# Tuning a minibinder against a VapC family toxin

The target is a bacterial VapC family toxin from a type II toxin-antitoxin system.

Target sequence: MEKVLIDSDILIYIGNNDRSIIELVKKLEERNQLSISIITEMEMLVGCRNKQEFQKLDKFLRRFNVVALNEYISEIAKDLVKKYYLSHGLEIPDALIASTAIHWKIPLLTKNKKDFKFIQNLELIEF

Starting binder: QEEEEEMMKARRRLMIAGARYFDEITENGEIDEEDEKEYQKEYKKLFKKYLRYKKKYKKKRRRR

Backbone model:
Amino acid sequence: MEKVLIDSDILIYIGNNDRSIIELVKKLEERNQLSISIITEMEMLVGCRNKQEFQKLDKFLRRFNVVALNEYISEIAKDLVKKYYLSHGLEIPDALIASTAIHWKIPLLTKNKKDFKFIQNLELIEF
Amino acid sequence: QEEEEEMMKARRRLMIAGARYFDEITENGEIDEEDEKEYQKEYKKLFKKYLRYKKKYKKKRRRR
């Protein structure tokens, strides 16, 4: 089954009841496995205030395949930071998300294409 | 600095809320109508806060 990597901003716009984003993600889920980076999961985990919120978050994320880091992703992310931090302000979390997508050849869905469009070999979903 | 911290806090809470919302509206979650109104009110408030701080954060990092 094909996969789609969901950027953090997509979750934010879903929560804002953005109907076009909600329908797009629902449609993608029909033919694709929805995925998030472990970086995205960890960002949410540190936003939780207690163990009950951890457990609820686990429930909410069951539909997502959480993509772990590996040694190859870390090397790609380092190279992206070296190439794009000074020129485009690419930060470590976005570099790790982008490198995850590049390594597994998974298209990235994001509301902030300007944060990623300069990255070579990264496929962005058009919408 | 303080603005960056507030942005990240808001962002994390919005991400969690978004994941919850998607779960509620698509599968086993149904949101009570009264709870939905309260959810949207609180979420919109936090979302506006996040966007304001995000704009300030992007300006601080611009190069000329």

All structures and binding effects here are computed estimates, untested by experiment.

## Binder positions 20, 21 and 39

In this binder, Y21R is predicted to reduce binding. Arginine still lies against target I14, G15 and N17 and hydrogen-bonds to N17, so its own contacts don't explain the drop. Nearby, binder I25 leaves target I22, and binder K44 stops bonding to target N16. The rigid ring may help seat these neighbors.

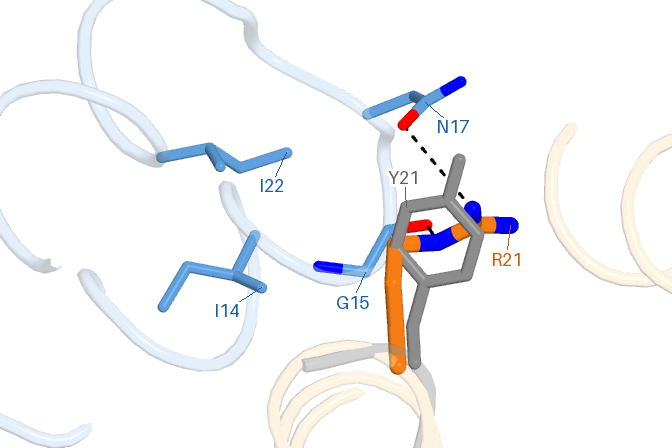
Y21R beside target I14, G15, N17 and I22, with the old side chain gray, the new one orange and the target blue. Dashes in these pictures mark polar contacts in a single prediction; the text follows the consensus of the predictions, so the two can differ.

With Y39H, predicted affinity matches the incumbent, the best design so far. Histidine preserves the hydrogen bond to target G15's backbone, so a smaller polar ring seems adequate. A tie leaves the incumbent unchanged.

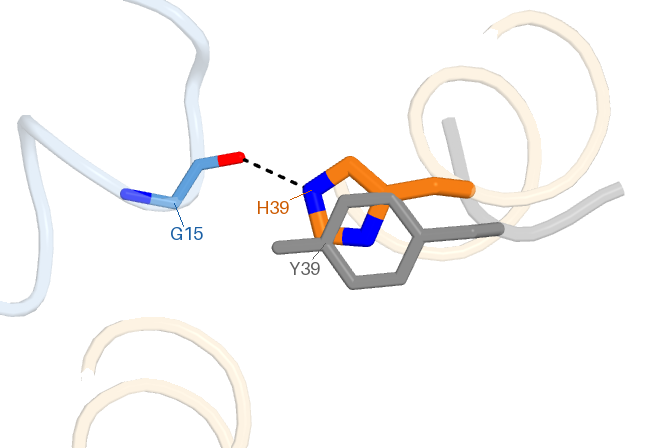
Y39H beside target G15.

The model says R20F strengthens the interface, and it becomes the incumbent. Arginine rested on target F60; phenylalanine instead meets target E53, K56 and L57, while binder A19 and F22 settle against F60. Better nonpolar packing probably outweighs the lost salt bridge between binder D23 and target K59.

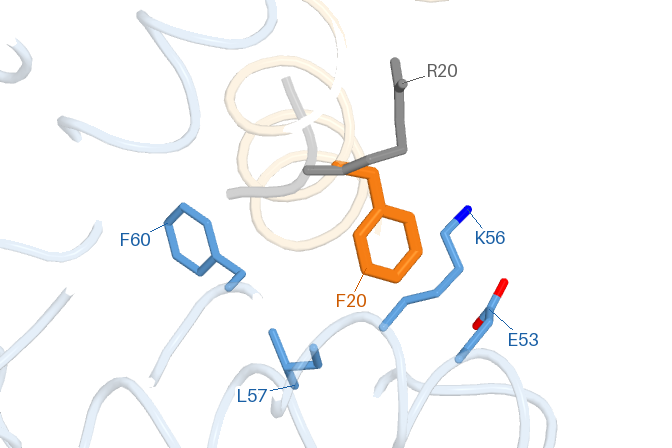
R20F with target E53, K56, L57 and F60.

The forecast for F20H, Y21S and T26E together is a large setback. Histidine retains only target K56, and serine merely grazes target I14 and G15. Glutamate forms a salt bridge with target R63 but sits near the like-charged E29. Lost ring packing is plausible, though no single mutation can be blamed.

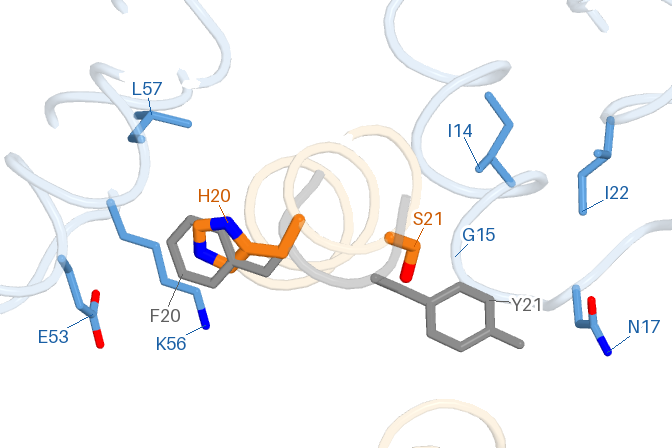
Y21S and F20H with target I14, G15, N17, E53, K56 and L57.

## The binder's tail and helix 1

R61I is not expected to alter binding. Arginine touched target Y85 and formed a salt bridge with E91, whereas isoleucine makes no lasting contact. That charge pair near the binder's end appears dispensable.

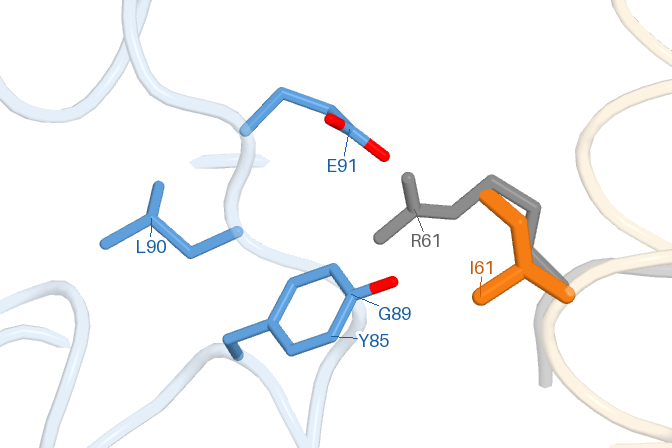
R61I with target Y85, G89, L90 and E91.

Y21Q lowers predicted affinity relative to the incumbent. Glutamine can hydrogen-bond, yet it holds none of tyrosine's contacts with target I14, G15 and N17. As with arginine, a flexible polar chain seems a poor substitute for a flat ring.

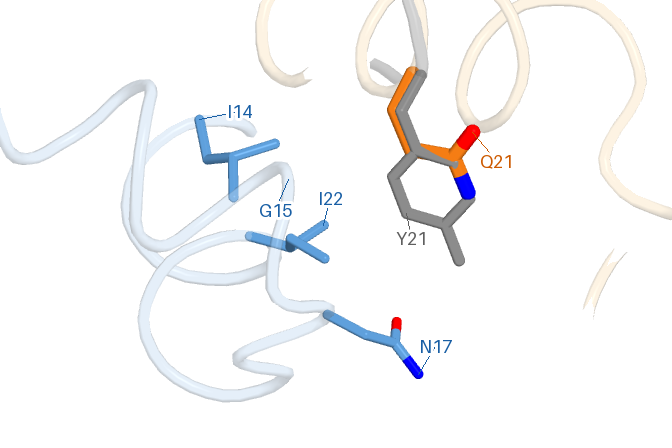
Y21Q with target I14, G15, N17 and I22.

Modeling M15R, F22W and R61K together leaves the interface about as strong. R15 gives up target M44 but bonds to S8 and pairs with E43, as binder R11 loses its own E43 bridge. Tryptophan trades target K26 for L11, L34 and F64, and lysine maintains the bridge to target E91. Gains and losses may cancel; none is kept.

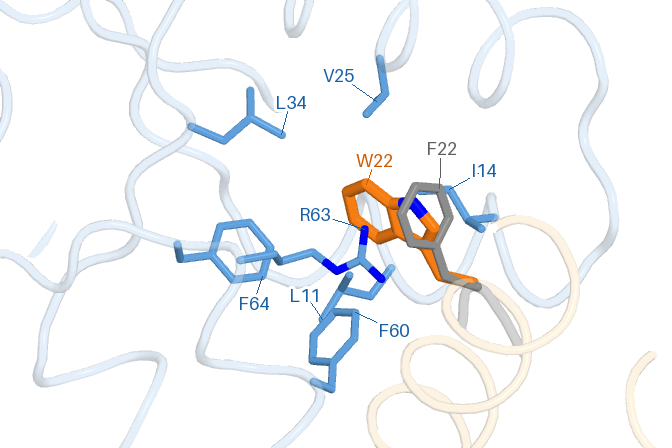
F22W with target L11, I14, V25, L34, F60, R63 and F64.

For R13E, Y21T and T26D, the prediction is a major setback. Position 13 loses target G47, R49 and its salt bridge to E53, which glutamate would tend to repel. Threonine reaches only target G15, and aspartate lets go of target K26 and R63. Removing Y21 fits the earlier losses, but the shares can't be separated.

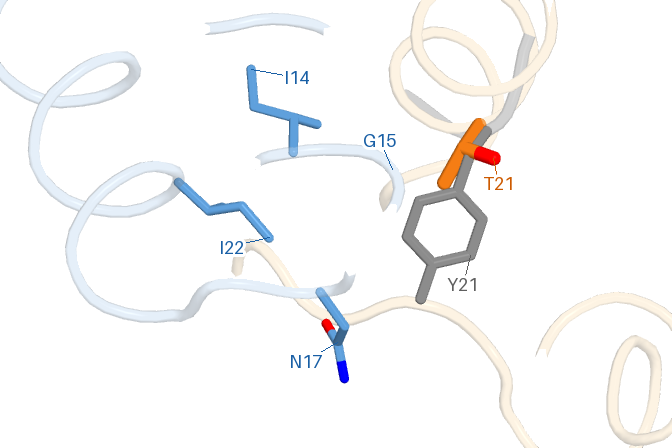
Y21T with target I14, G15, N17 and I22.

## Around target I12 and G47

Y50N is predicted to reduce binding. Tyrosine lay against target I12, which the shorter, polar asparagine hardly reaches, and binder Y57 loses its hydrogen bond to target E91. The bulky ring may help position the second helix.

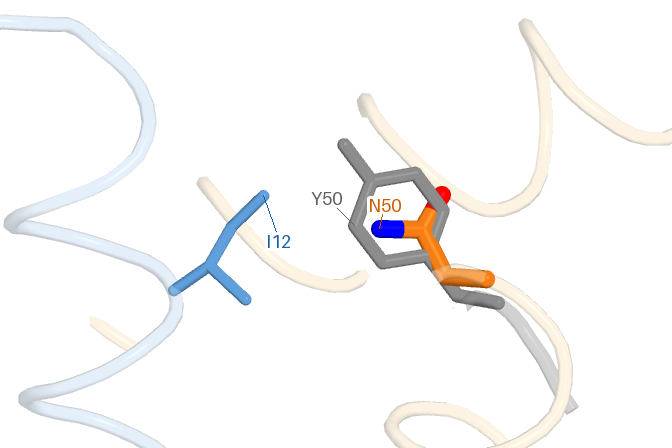
Y50N beside target I12.

With R13K, computed affinity stays level, and arginine remains. Lysine keeps the charge but loses the bond to target G47's backbone, the contact with R49 and the E53 salt bridge. These look less important than they appear, or are offset as binder R11 meets target E43 and binder I16 meets target L57.

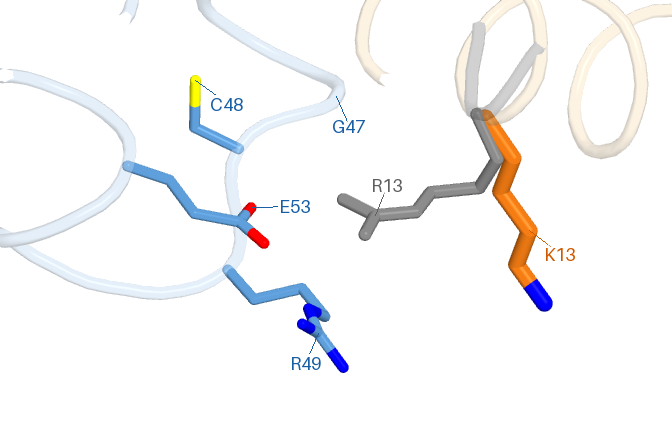
R13K with target G47, C48, R49 and E53.

The model says R11K, Y39F and F47L together strengthen the interface, and all three enter the incumbent. Lysine exchanges a salt bridge with target E43 for a hydrogen bond to S8. Phenylalanine stays on target G15 without the hydrogen bond. Leucine retains target N16 but releases I12 and Y13, while binder Y43 now nestles against I12. Repacking might explain the gain, but no mutation is isolated.

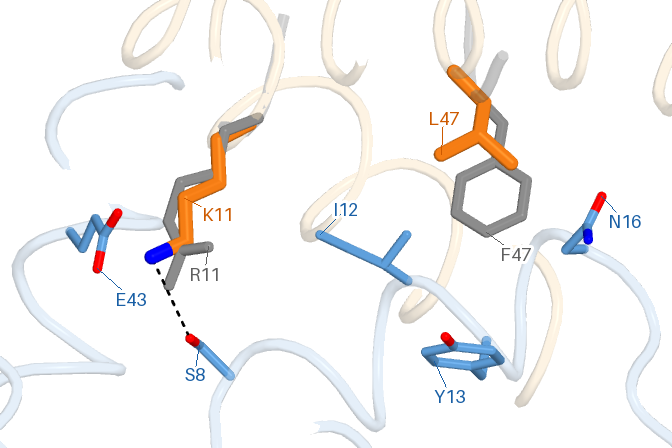
F47L and R11K with target S8, I12, Y13, N16 and E43.

## The target's F60 face and I12 helix

F22Y, D23Q and L51K add up to a neutral prediction and are set aside. Tyrosine keeps the ring's contacts and adds a hydrogen bond to target E29. Glutamine stays on target F60 but loses the R63 salt bridge. Neither residue at binder position 51 steadily touches the target.

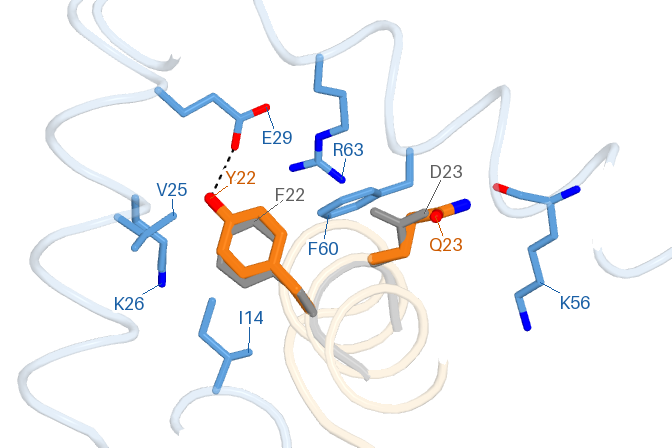
F22Y and D23Q with target I14, V25, K26, E29, F60 and R63.

Y43F should leave binding unchanged, by the model's estimate, so tyrosine stays. The hydrogen bond to target I12's backbone disappears, but the ring still covers I12, G15 and N16. Packing is probably this position's main contribution.

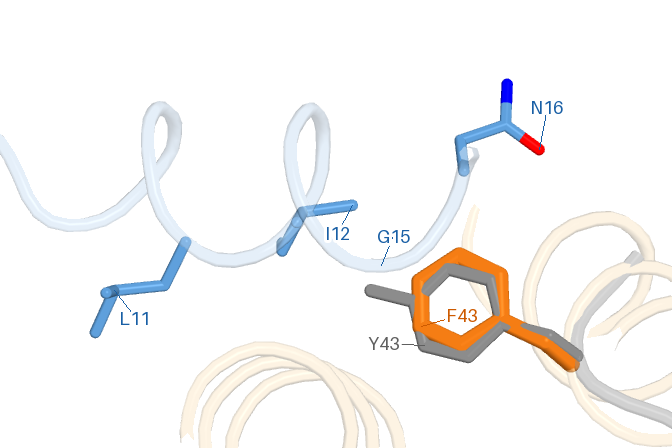
Y43F with target L11, I12, G15 and N16.

With G18L, A19V and F20Y, predicted affinity falls far below the incumbent. Leucine presses on target L11, which glycine only brushed, and valine extends from target F60 to K56 and L57. Tyrosine bonds to target E53 but leaves L57. Binder R12 and R13 lose contacts too, suggesting that added bulk displaces the helix, though the culprit is unresolved.

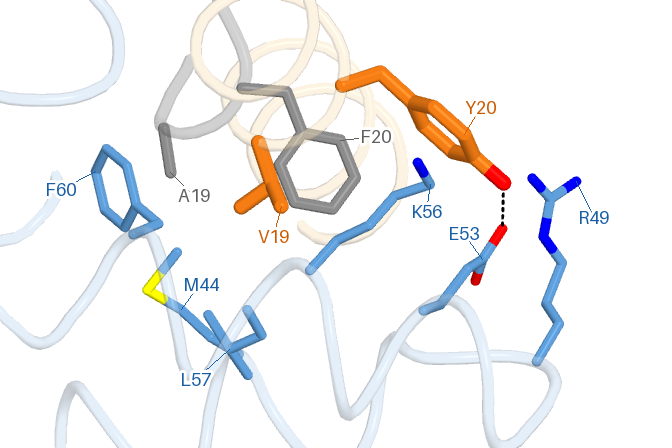
F20Y and A19V with target E53, K56, L57 and F60.

The model finds that F22Y alone leaves the interface intact, and it is not adopted. The ring still sits among target I14, V25, K26, F60 and R63. The new hydrogen bond to target E29 brings no evident benefit, perhaps because water would satisfy both partners as well.

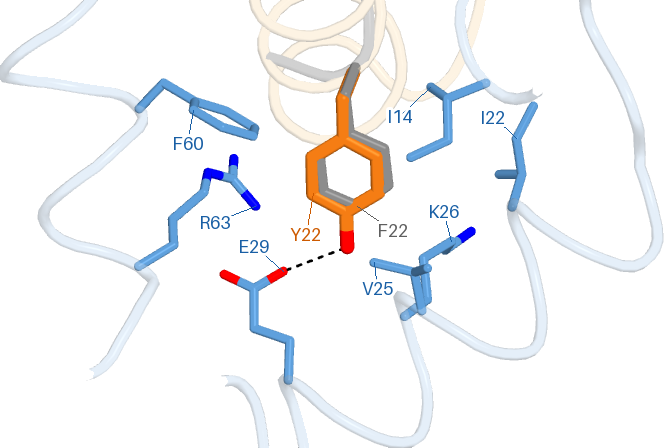
F22Y with target I14, V25, K26, E29, F60 and R63.

## From target M44 to R63, and over to E91

The predicted result of M15W, I16V and G18W is a large setback. W15 bonds to target S8's backbone but abandons L11 and I12, and valine shifts off target M44 and G47 toward E53. W18 reaches target F60, as binder A19 loses F60 and binder F20 loses target L57. Crowding seems likely, since both steps that enlarge G18 fare badly, though neither isolates it.

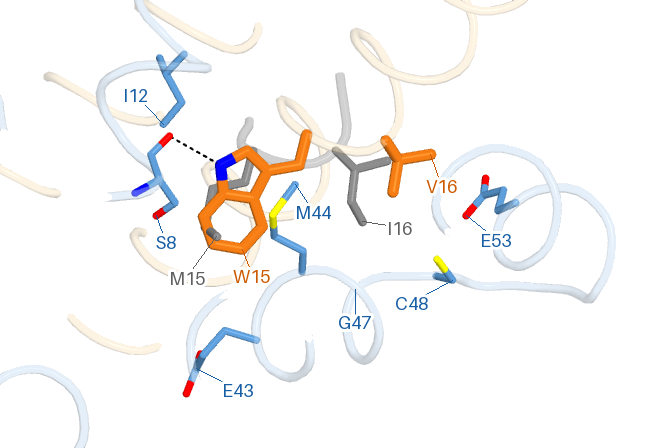
M15W and I16V with target S8, I12, E43, M44, G47, C48 and E53.

D23Q alone has no clear effect on predicted binding, so aspartate stays. Glutamine still touches target F60, adds K59 and replaces the R63 salt bridge with a hydrogen bond. A negative charge appears optional here.

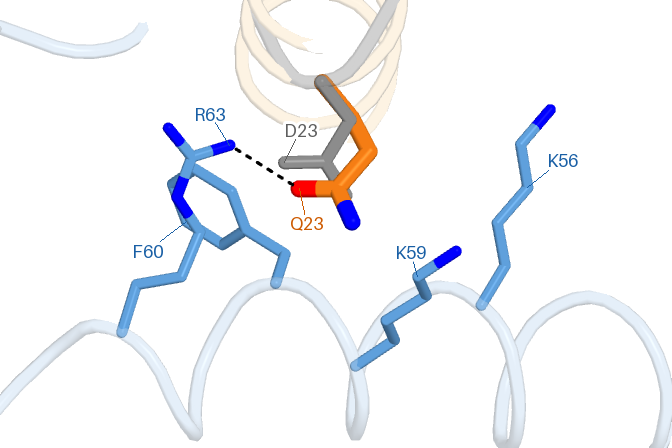
D23Q with target K56, K59, F60 and R63.

With I16V alone, modeled affinity equals the incumbent's, and isoleucine remains. Valine holds the same target M44, G47 and C48 contacts, although binder R12 slips off G47. This points to the tryptophans, separately or in combination, as the trouble in the earlier triple mutation.

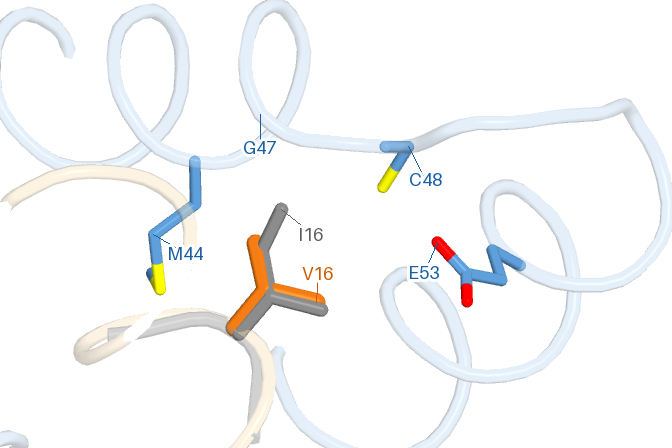
I16V with target M44, G47, C48 and E53.

The model says Y57W leaves the interface as strong as before, and it is not kept. Tyrosine hydrogen-bonds to target E91, while tryptophan simply leans against it. Either contact seems sufficient.

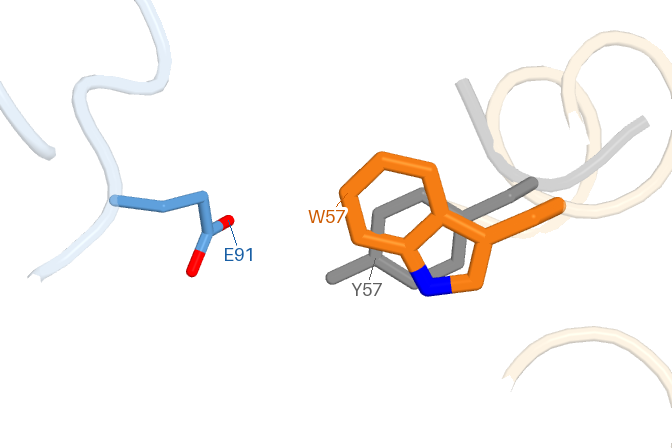
Y57W beside target E91.

## What this target wants

The best design carries R11K, R20F, Y39F and F47L. It is predicted to bind far better than the start, with a confidently modeled interface.

Final binder: QEEEEEMMKAKRRLMIAGAFYFDEITENGEIDEEDEKEFQKEYKKLLKKYLRYKKKYKKKRRRR

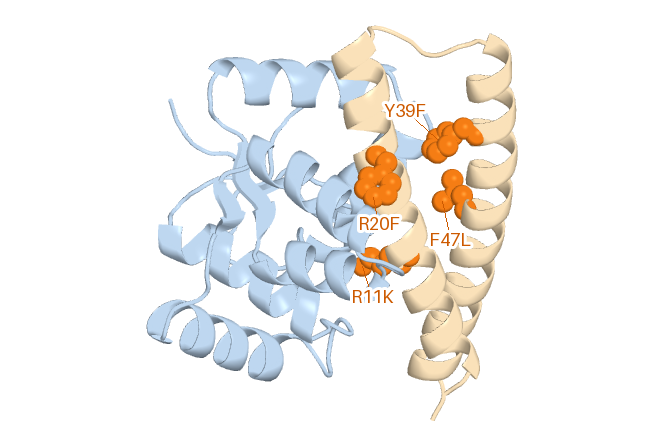
The final complex, with the target pale blue, the binder pale orange and side chains that differ from the start as orange spheres.

The predictions favor a cluster of rings on the binder's first helix: F20 against target E53, K56 and L57, Y21 across target I14, G15 and N17, and phenylalanine or tyrosine at 22 between target V25 and F60. Binder M15 and a branched nonpolar residue at 16 cover target M44.

On the second helix, they favor a ring at 43 over target I12, G15 and N16, and keeping Y50, although it has no steady contact in the final model. F39 and L47 are supported only as a package with K11. Individual polar contacts at binder positions 13, 23, 43, 57 and 61 look negotiable.

The predictions argue against replacing binder Y21 or Y50 with a non-aromatic polar residue, or returning to arginine at 20. More tentatively, they favor keeping binder G18 and A19 small, and avoiding acids at binder positions 13 and 26, near target E53 and E29.